How can one small protein satisfy a cluster of carboxylates, a hydrophobic patch and the edge of a beta strand all at once? The first calls for countercharges, the second for a close nonpolar fit, and the third for well-aligned backbone hydrogen bonds. That was the problem posed by a site on a polymerase nucleotidyl transferase domain-containing protein from the TACK group of archaea.

The target sequence was: MELFRKATLLLRREGVLSIIFFGSRVIGKYKKDSDLDVLIIVRDEAKGLNFSESRIRFLKDTNIYLDTVIMTNTEFENNLALGTVLMGVSIAYCVTYDEINAYEKIENWSKEIRKYGAVLELPYGKFIVGRTIRKCKISFD

The starting design, a 90-residue minibinder, was: MTEEEARRAMIETMAEMSRKLREAGIRYEPDIPYEDLTLEQLFEVFAAHYYLAITALAGPEYEDDVRRIRRIYRVLKPAVERLLEEQARQ

The predicted pose of the binder on its target:
Amino acid sequence: MELFRKATLLLRREGVLSIIFFGSRVIGKYKKDSDLDVLIIVRDEAKGLNFSESRIRFLKDTNIYLDTVIMTNTEFENNLALGTVLMGVSIAYCVTYDEINAYEKIENWSKEIRKYGAVLELPYGKFIVGRTIRKCKISFD
Amino acid sequence: MTEEEARRAMIETMAEMSRKLREAGIRYEPDIPYEDLTLEQLFEVFAAHYYLAITALAGPEYEDDVRRIRRIYRVLKPAVERLLEEQARQ
Repeated sequence: MELFRKATLLLRREGVLSIIFFGSRVIGKYKKDSDLDVLIIVRDEAKGLNFSESRIRFLKDTNIYLDTVIMTNTEFENNLALGTVLMGVSIAYCVTYDEINAYEKIENWSKEIRKYGAVLELPYGKFIVGRTIRKCKISFD
Repeated sequence: MTEEEARRAMIETMAEMSRKLREAGIRYEPDIPYEDLTLEQLFEVFAAHYYLAITALAGPEYEDDVRRIRRIYRVLKPAVERLLEEQARQ
């Protein structure tokens, strides 16, 4: 939790709409040096935002690699669909900053896809419909 | 890295990810004709597979496999992005 707080404070800035942690550290099954995975949703106009300095600072302070996925708000909305990056994110996520109700959007979308059961057949493949193992919403201000 | 090399690497890595997921009791084996996808579509499928795998293969028993897969992704993503930018200029 302290790790999520530190990363959130380093990543927040003008143009960031939501910060969503996911992966092994949200699940709670990780090694000491496991990466910290984060999805950052930005305004469409802020597509060019750069987080390299924040990632370097986080690594220096924690010795943990911050693995960032950056989406514009439009890209995020388009990824609330089957066969996208958000299928993996939705297994376990923790929203720590949210101007766009991303927590509720992911939750509602996850419930919709779960109606199809454990396996969903699409024209281009069979997919295991993810089950959310963990979700949380935490504010650090 | 050429487009052919990137495509081959993505397809081989997806096969490995499906195998590891199956060992962990998770069946995620897309039956997609990868040869018919554009480079952009193939990468989208690859990225979805990747983020599912690194999330679902949680635990110390998979950490070395996940670390290897992450290293592959970190090489492939910028290579594919460069190829797509080059294609967009043509």

None of these binders was made or assayed, so every structure and outcome is a prediction. Each trial was compared with the best design up to that point, called the parent sequence.

The first trial, A48K+A58R, was predicted to weaken binding. On the binder's second helix, A48 had rested against target T84, while A58, in the following loop, had met target S24, I27 and K29. The variant could not be placed reliably. Long, charged side chains may have crowded either spot.

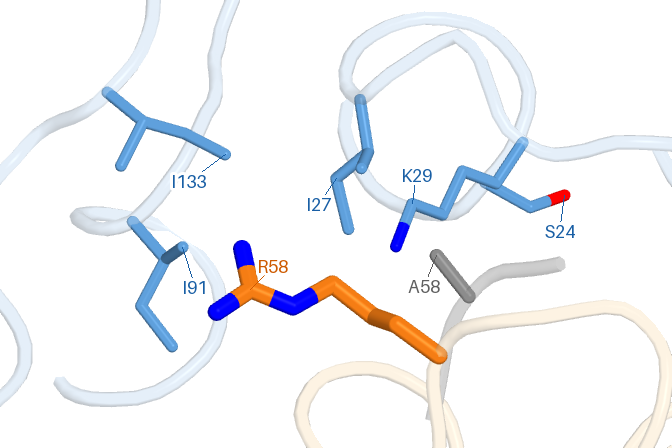
A58R beside target S24, I27 and K29, with the old side chain gray, the new one orange and target residues blue. In every panel, a dashed line is a polar contact in that particular model; the text counts only contacts that most of the models share.

Y28D+D31M came out behind in the prediction. Y28, on the binder's strand, had lain against target F127, whereas loop residue D31 had only grazed target Y124, G125 and K126. No dependable arrangement emerged, and the loss of the aromatic contact seemed the likelier cause.

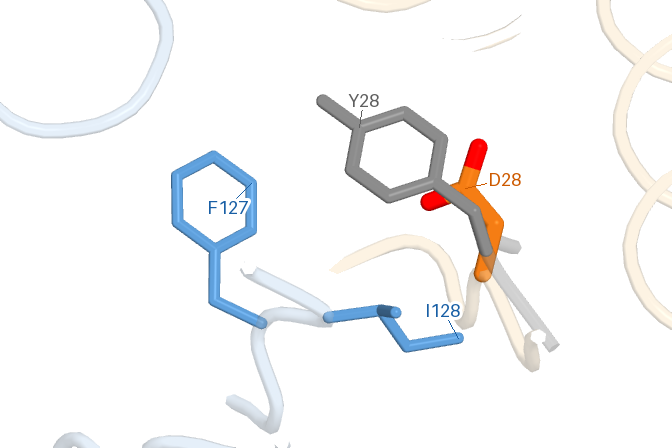
Y28D with target F127 and I128.

A48H+L52D ranked far lower. Binder A48 had touched target T84, and L52, a helical turn away, had covered target G88 and I91. The new contacts were uncertain. Stripping water from a carboxylate at a nonpolar surface is costly, although the histidine could also have contributed.

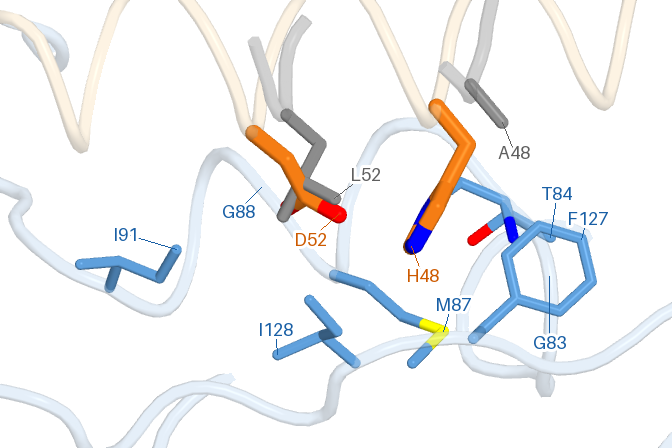
A48H+L52D near target T84, M87, G88 and I91.

Y50L+L52K was predicted to impair binding severely. Binder Y50 had merely brushed target D67, so suspicion fell on the charged lysine replacing leucine against target G88 and I91. With paired edits and no trustworthy structure, that remained an inference.

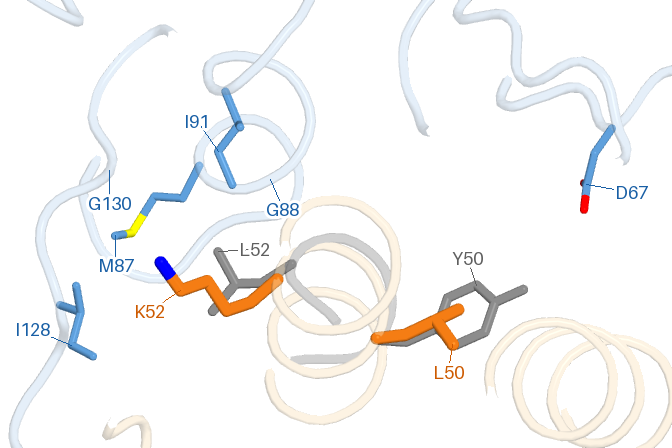
Y50L+L52K laid onto the parent's pose, near target D67, G88 and I91.

A58F+G59S left predicted binding about the same. The phenylalanine kept target I27 and K29 and exchanged S24 for I133, while the serine lost the glycine's backbone hydrogen bond to target K29. Elsewhere, binder I26 reached target V129, and binder Y28 reached target G125 and K126. Gains and losses may have cancelled, and the parent sequence stayed.

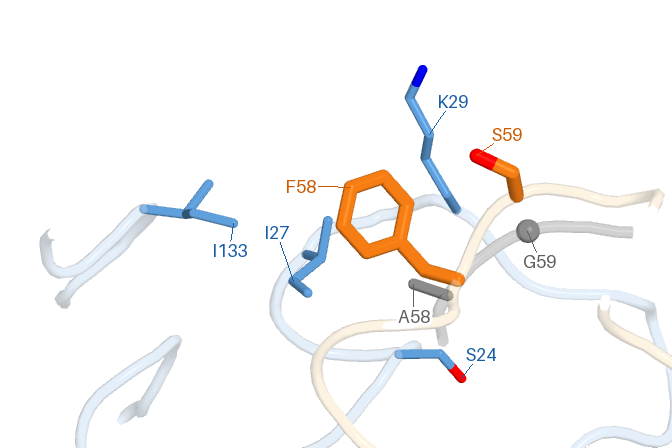
A58F+G59S with target S24, I27, K29 and I133.

G25D was predicted to strengthen binding greatly. In the loop before the binder's strand, the glycine had made no lasting contact, but the aspartate formed a backbone-to-backbone hydrogen bond with target G130. Binder I26 settled against target V129, and binder Y28 gained contact with target G125 and a hydrogen bond to the backbone of target Y124. Binder A48 left target T84. Since the new bond at position 25 used the main chain, replacing a flexible glycine may have helped by steadying the loop. This became the parent sequence.

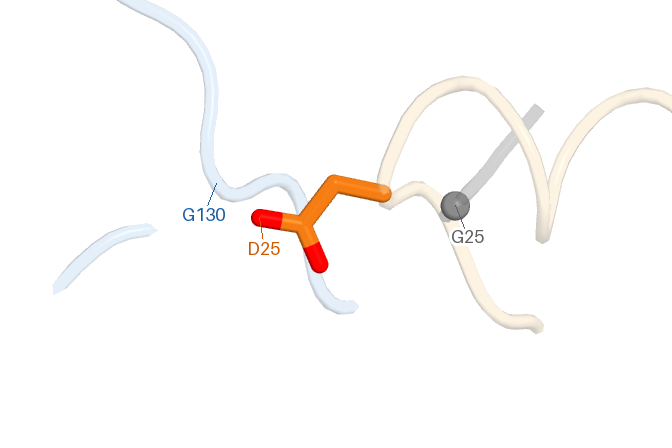
G25D and target G130.

E29W+A48F came out far behind in the prediction. On the binder's strand, E29 had held target K126 through a backbone hydrogen bond and a salt bridge, and had touched target I128. Binder A48 by then lay against target M87 and F127. The variant's placement was unresolved, but tryptophan could not supply the salt bridge, and phenylalanine may have been too bulky.

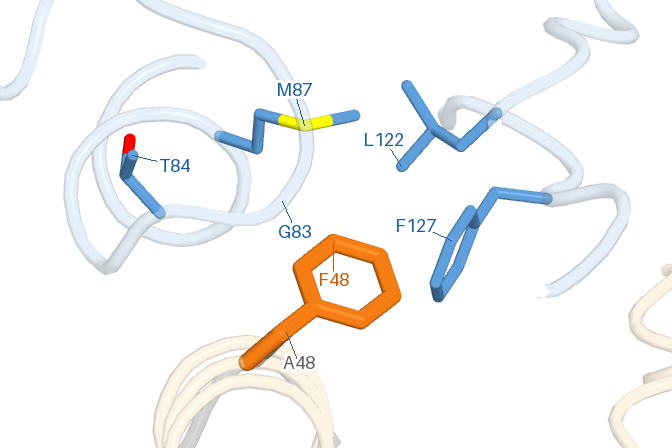
A48F among target T84, M87 and F127.

T55L+P60Q was predicted to diminish binding sharply. Binder T55 had fitted against target G23, G88 and I91, and P60, on the binder's third helix, against target K31. No reliable complex resulted. Glycines let a neighbouring helix approach closely, so leucine may have lacked room, though losing the rigid proline could also have mattered.

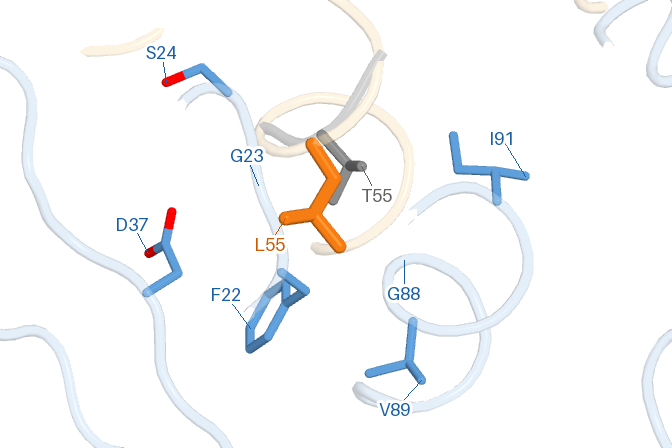
T55L laid onto the parent's pose, near target G23, G88 and I91.

R27I+L52K ranked far lower. Binder R27 had lain along target I128, joined backbone to backbone, and binder L52 had occupied a patch formed by target M87, I91 and F127. The new geometry was unclear. Isoleucine can still make strand hydrogen bonds, which made the lysine the stronger suspect.

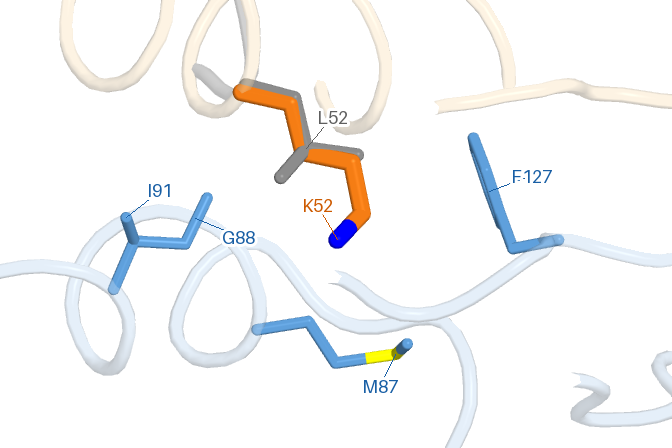
L52K with target M87, I91 and F127.

On its own, L52N was predicted to weaken binding greatly. The leucine's contacts with target M87, I91 and F127 gave way to no well-defined interface. Asparagine is close to leucine in size but polar and less suited to a helix, which suggested that even an uncharged polar group was costly here.

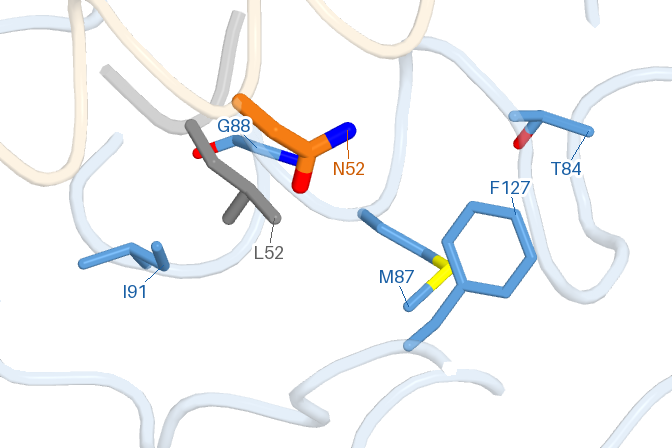
L52N facing target M87, G88, I91 and F127.

A56R fell far behind in the prediction. The alanine, on the binder's second helix, had hydrogen-bonded through its backbone to target R131, whereas arginine lay against target G88 and I91. Binder E44, A48 and Y51 lost their respective contacts with target Y124, M87 and F22, although binder T55, E63 and R70 gained others. Accommodating the long side chain may have shifted the helix.

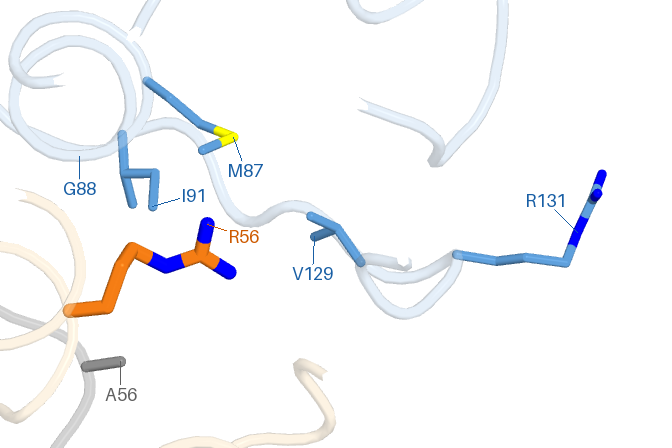
A56R near target G88, I91 and R131.

Y51V was predicted to impair binding heavily. From the binder's second helix, the tyrosine had spanned target F22, V69, T84 and V85. With valine, no convincing binding mode appeared, probably because a short, branched side chain could not cover that surface.

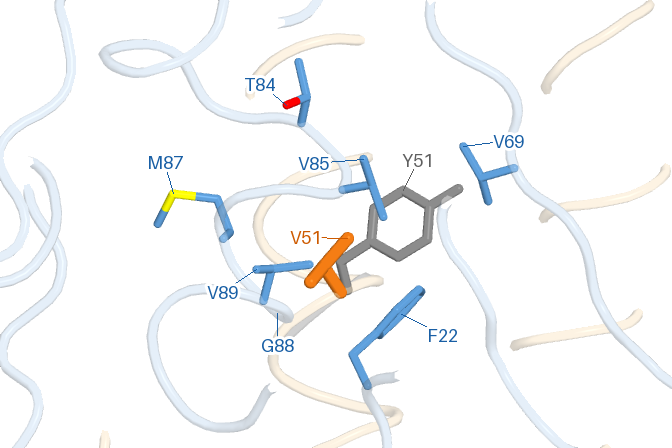
Y51V laid onto the parent's pose, with target F22, V69, T84 and V85.

R67W ranked about level with the parent sequence. On the binder's third helix, the arginine had formed a salt bridge with target D33, and tryptophan found no consistent partner. That bridge therefore seemed to contribute little. The edit was not kept.

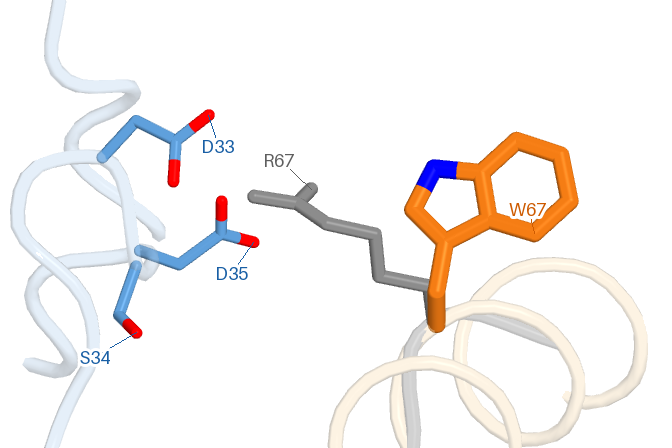
R67W beside target D33, S34 and D35.

Q41E+H49M was predicted to boost binding. Both positions, on the binder's second helix, kept their partners: residue 41 against target Y124 and residue 49 against target F127. Binder I32 gained a backbone hydrogen bond with target Y124, while binder P60 lost target K31. Methionine may have suited the aromatic ring better, but neither edit was tried alone. Both were carried forward.

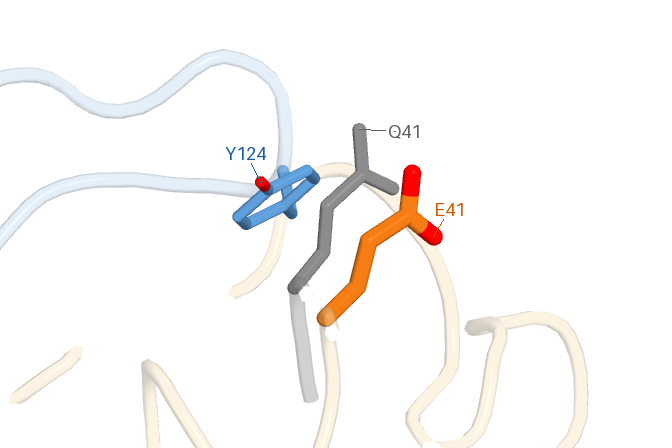
Q41E and target Y124.

Y28A+I54V ranked far lower. Binder Y28 had hydrogen-bonded to the backbone of target Y124 and G125 and lain across G125, K126 and F127. Binder I54 had only skimmed target F22, G23, S24 and D37. The variant could not be positioned with confidence, plausibly because alanine lacked both the ring and its hydroxyl.

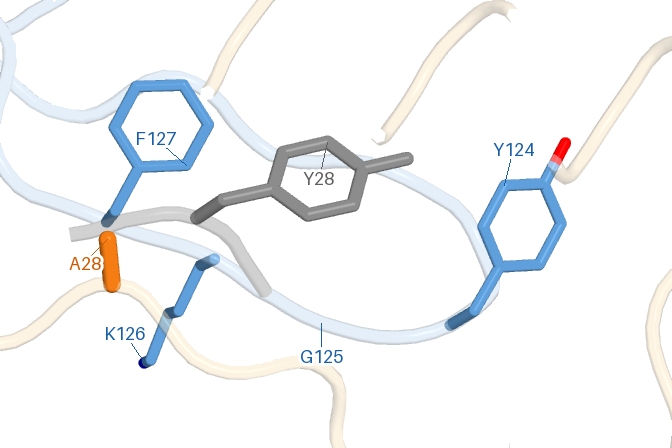
Y28A with target Y124, G125, K126 and F127.

A48G+T55S came out ahead in the prediction. Binder A48 had pressed on target F127, whereas glycine scarcely reached it or target M87. The serine gave up the threonine's contacts with target G23 and I91, but stayed against G88 and hydrogen-bonded to its backbone. Binder M49 lost target F127, and binder L52 lost target I91. The new bond or relief of crowding may have outweighed the lost packing. Both edits entered the parent sequence.

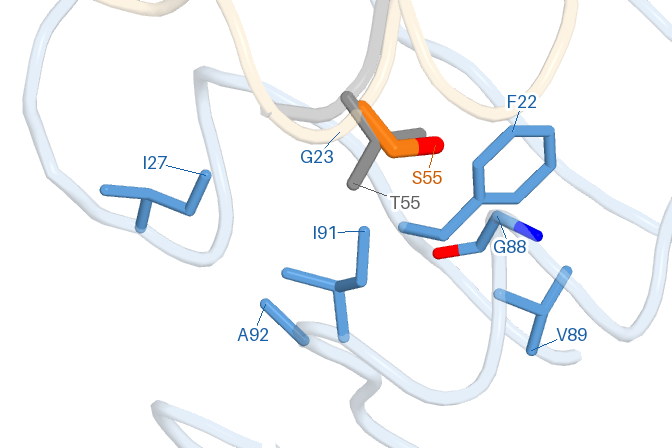
T55S near target G23, G88 and I91.

L52F was predicted to diminish binding markedly. Phenylalanine kept the leucine's contacts with target M87, F127 and V129 and added I91. Binder S55 also gained target I91, while binder A58 lost target S24. These contacts did not explain so large a drop.

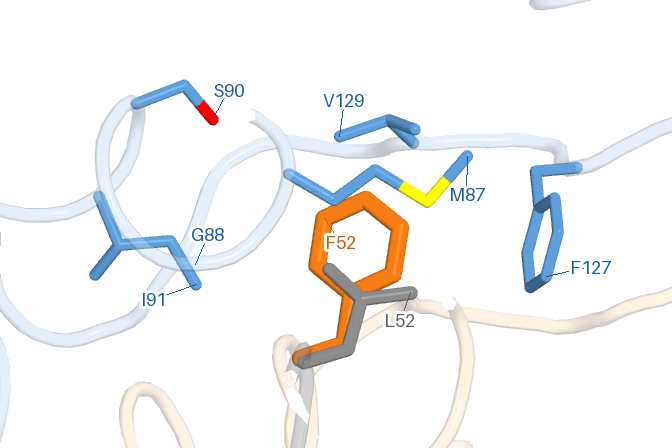
L52F among target M87, I91, F127 and V129.

The best design overall carried G25D+Q41E+A48G+H49M+T55S and ranked far higher than the start.

Its sequence was: MTEEEARRAMIETMAEMSRKLREADIRYEPDIPYEDLTLEELFEVFAGMYYLAISALAGPEYEDDVRRIRRIYRVLKPAVERLLEEQARQ

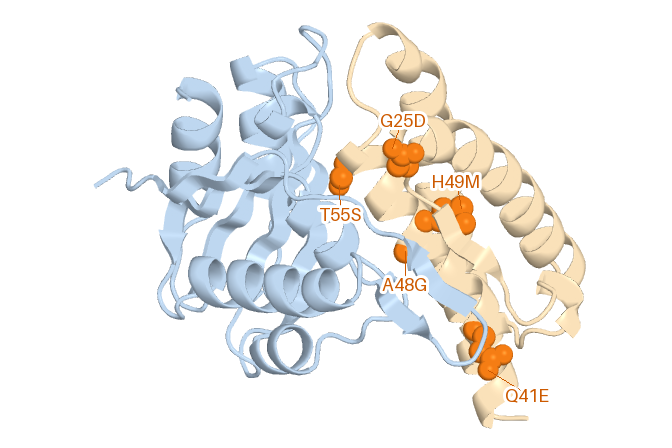
The final complex, with the target pale blue, the binder pale orange and side chains that differ from the start as orange spheres.

Along the target's strand, the predictions favored backbone pairing: binder R27 with target I128, binder E29 with target K126, and binder D31 and I32 with target Y124. They also favored aspartate over glycine at binder position 25 and keeping tyrosine at 28, with E41 and E44 meeting target Y124. The benefit of E41 was seen only together with M49.

At the hydrophobic patch, they favored tyrosine at binder position 51, against target F22, V69 and V85, and leucine at 52, against target M87, F127 and V129, with small residues at binder positions 48, 55 and 56. At the acidic cluster, binder R70 and R74 formed salt bridges with target D35 and D67, and R70 with target D37 too, though neither arginine was varied. The predictions argued against trimming the interface tyrosines, adding bulk at the small helix positions, or putting a charged, polar or larger aromatic residue in place of binder L52.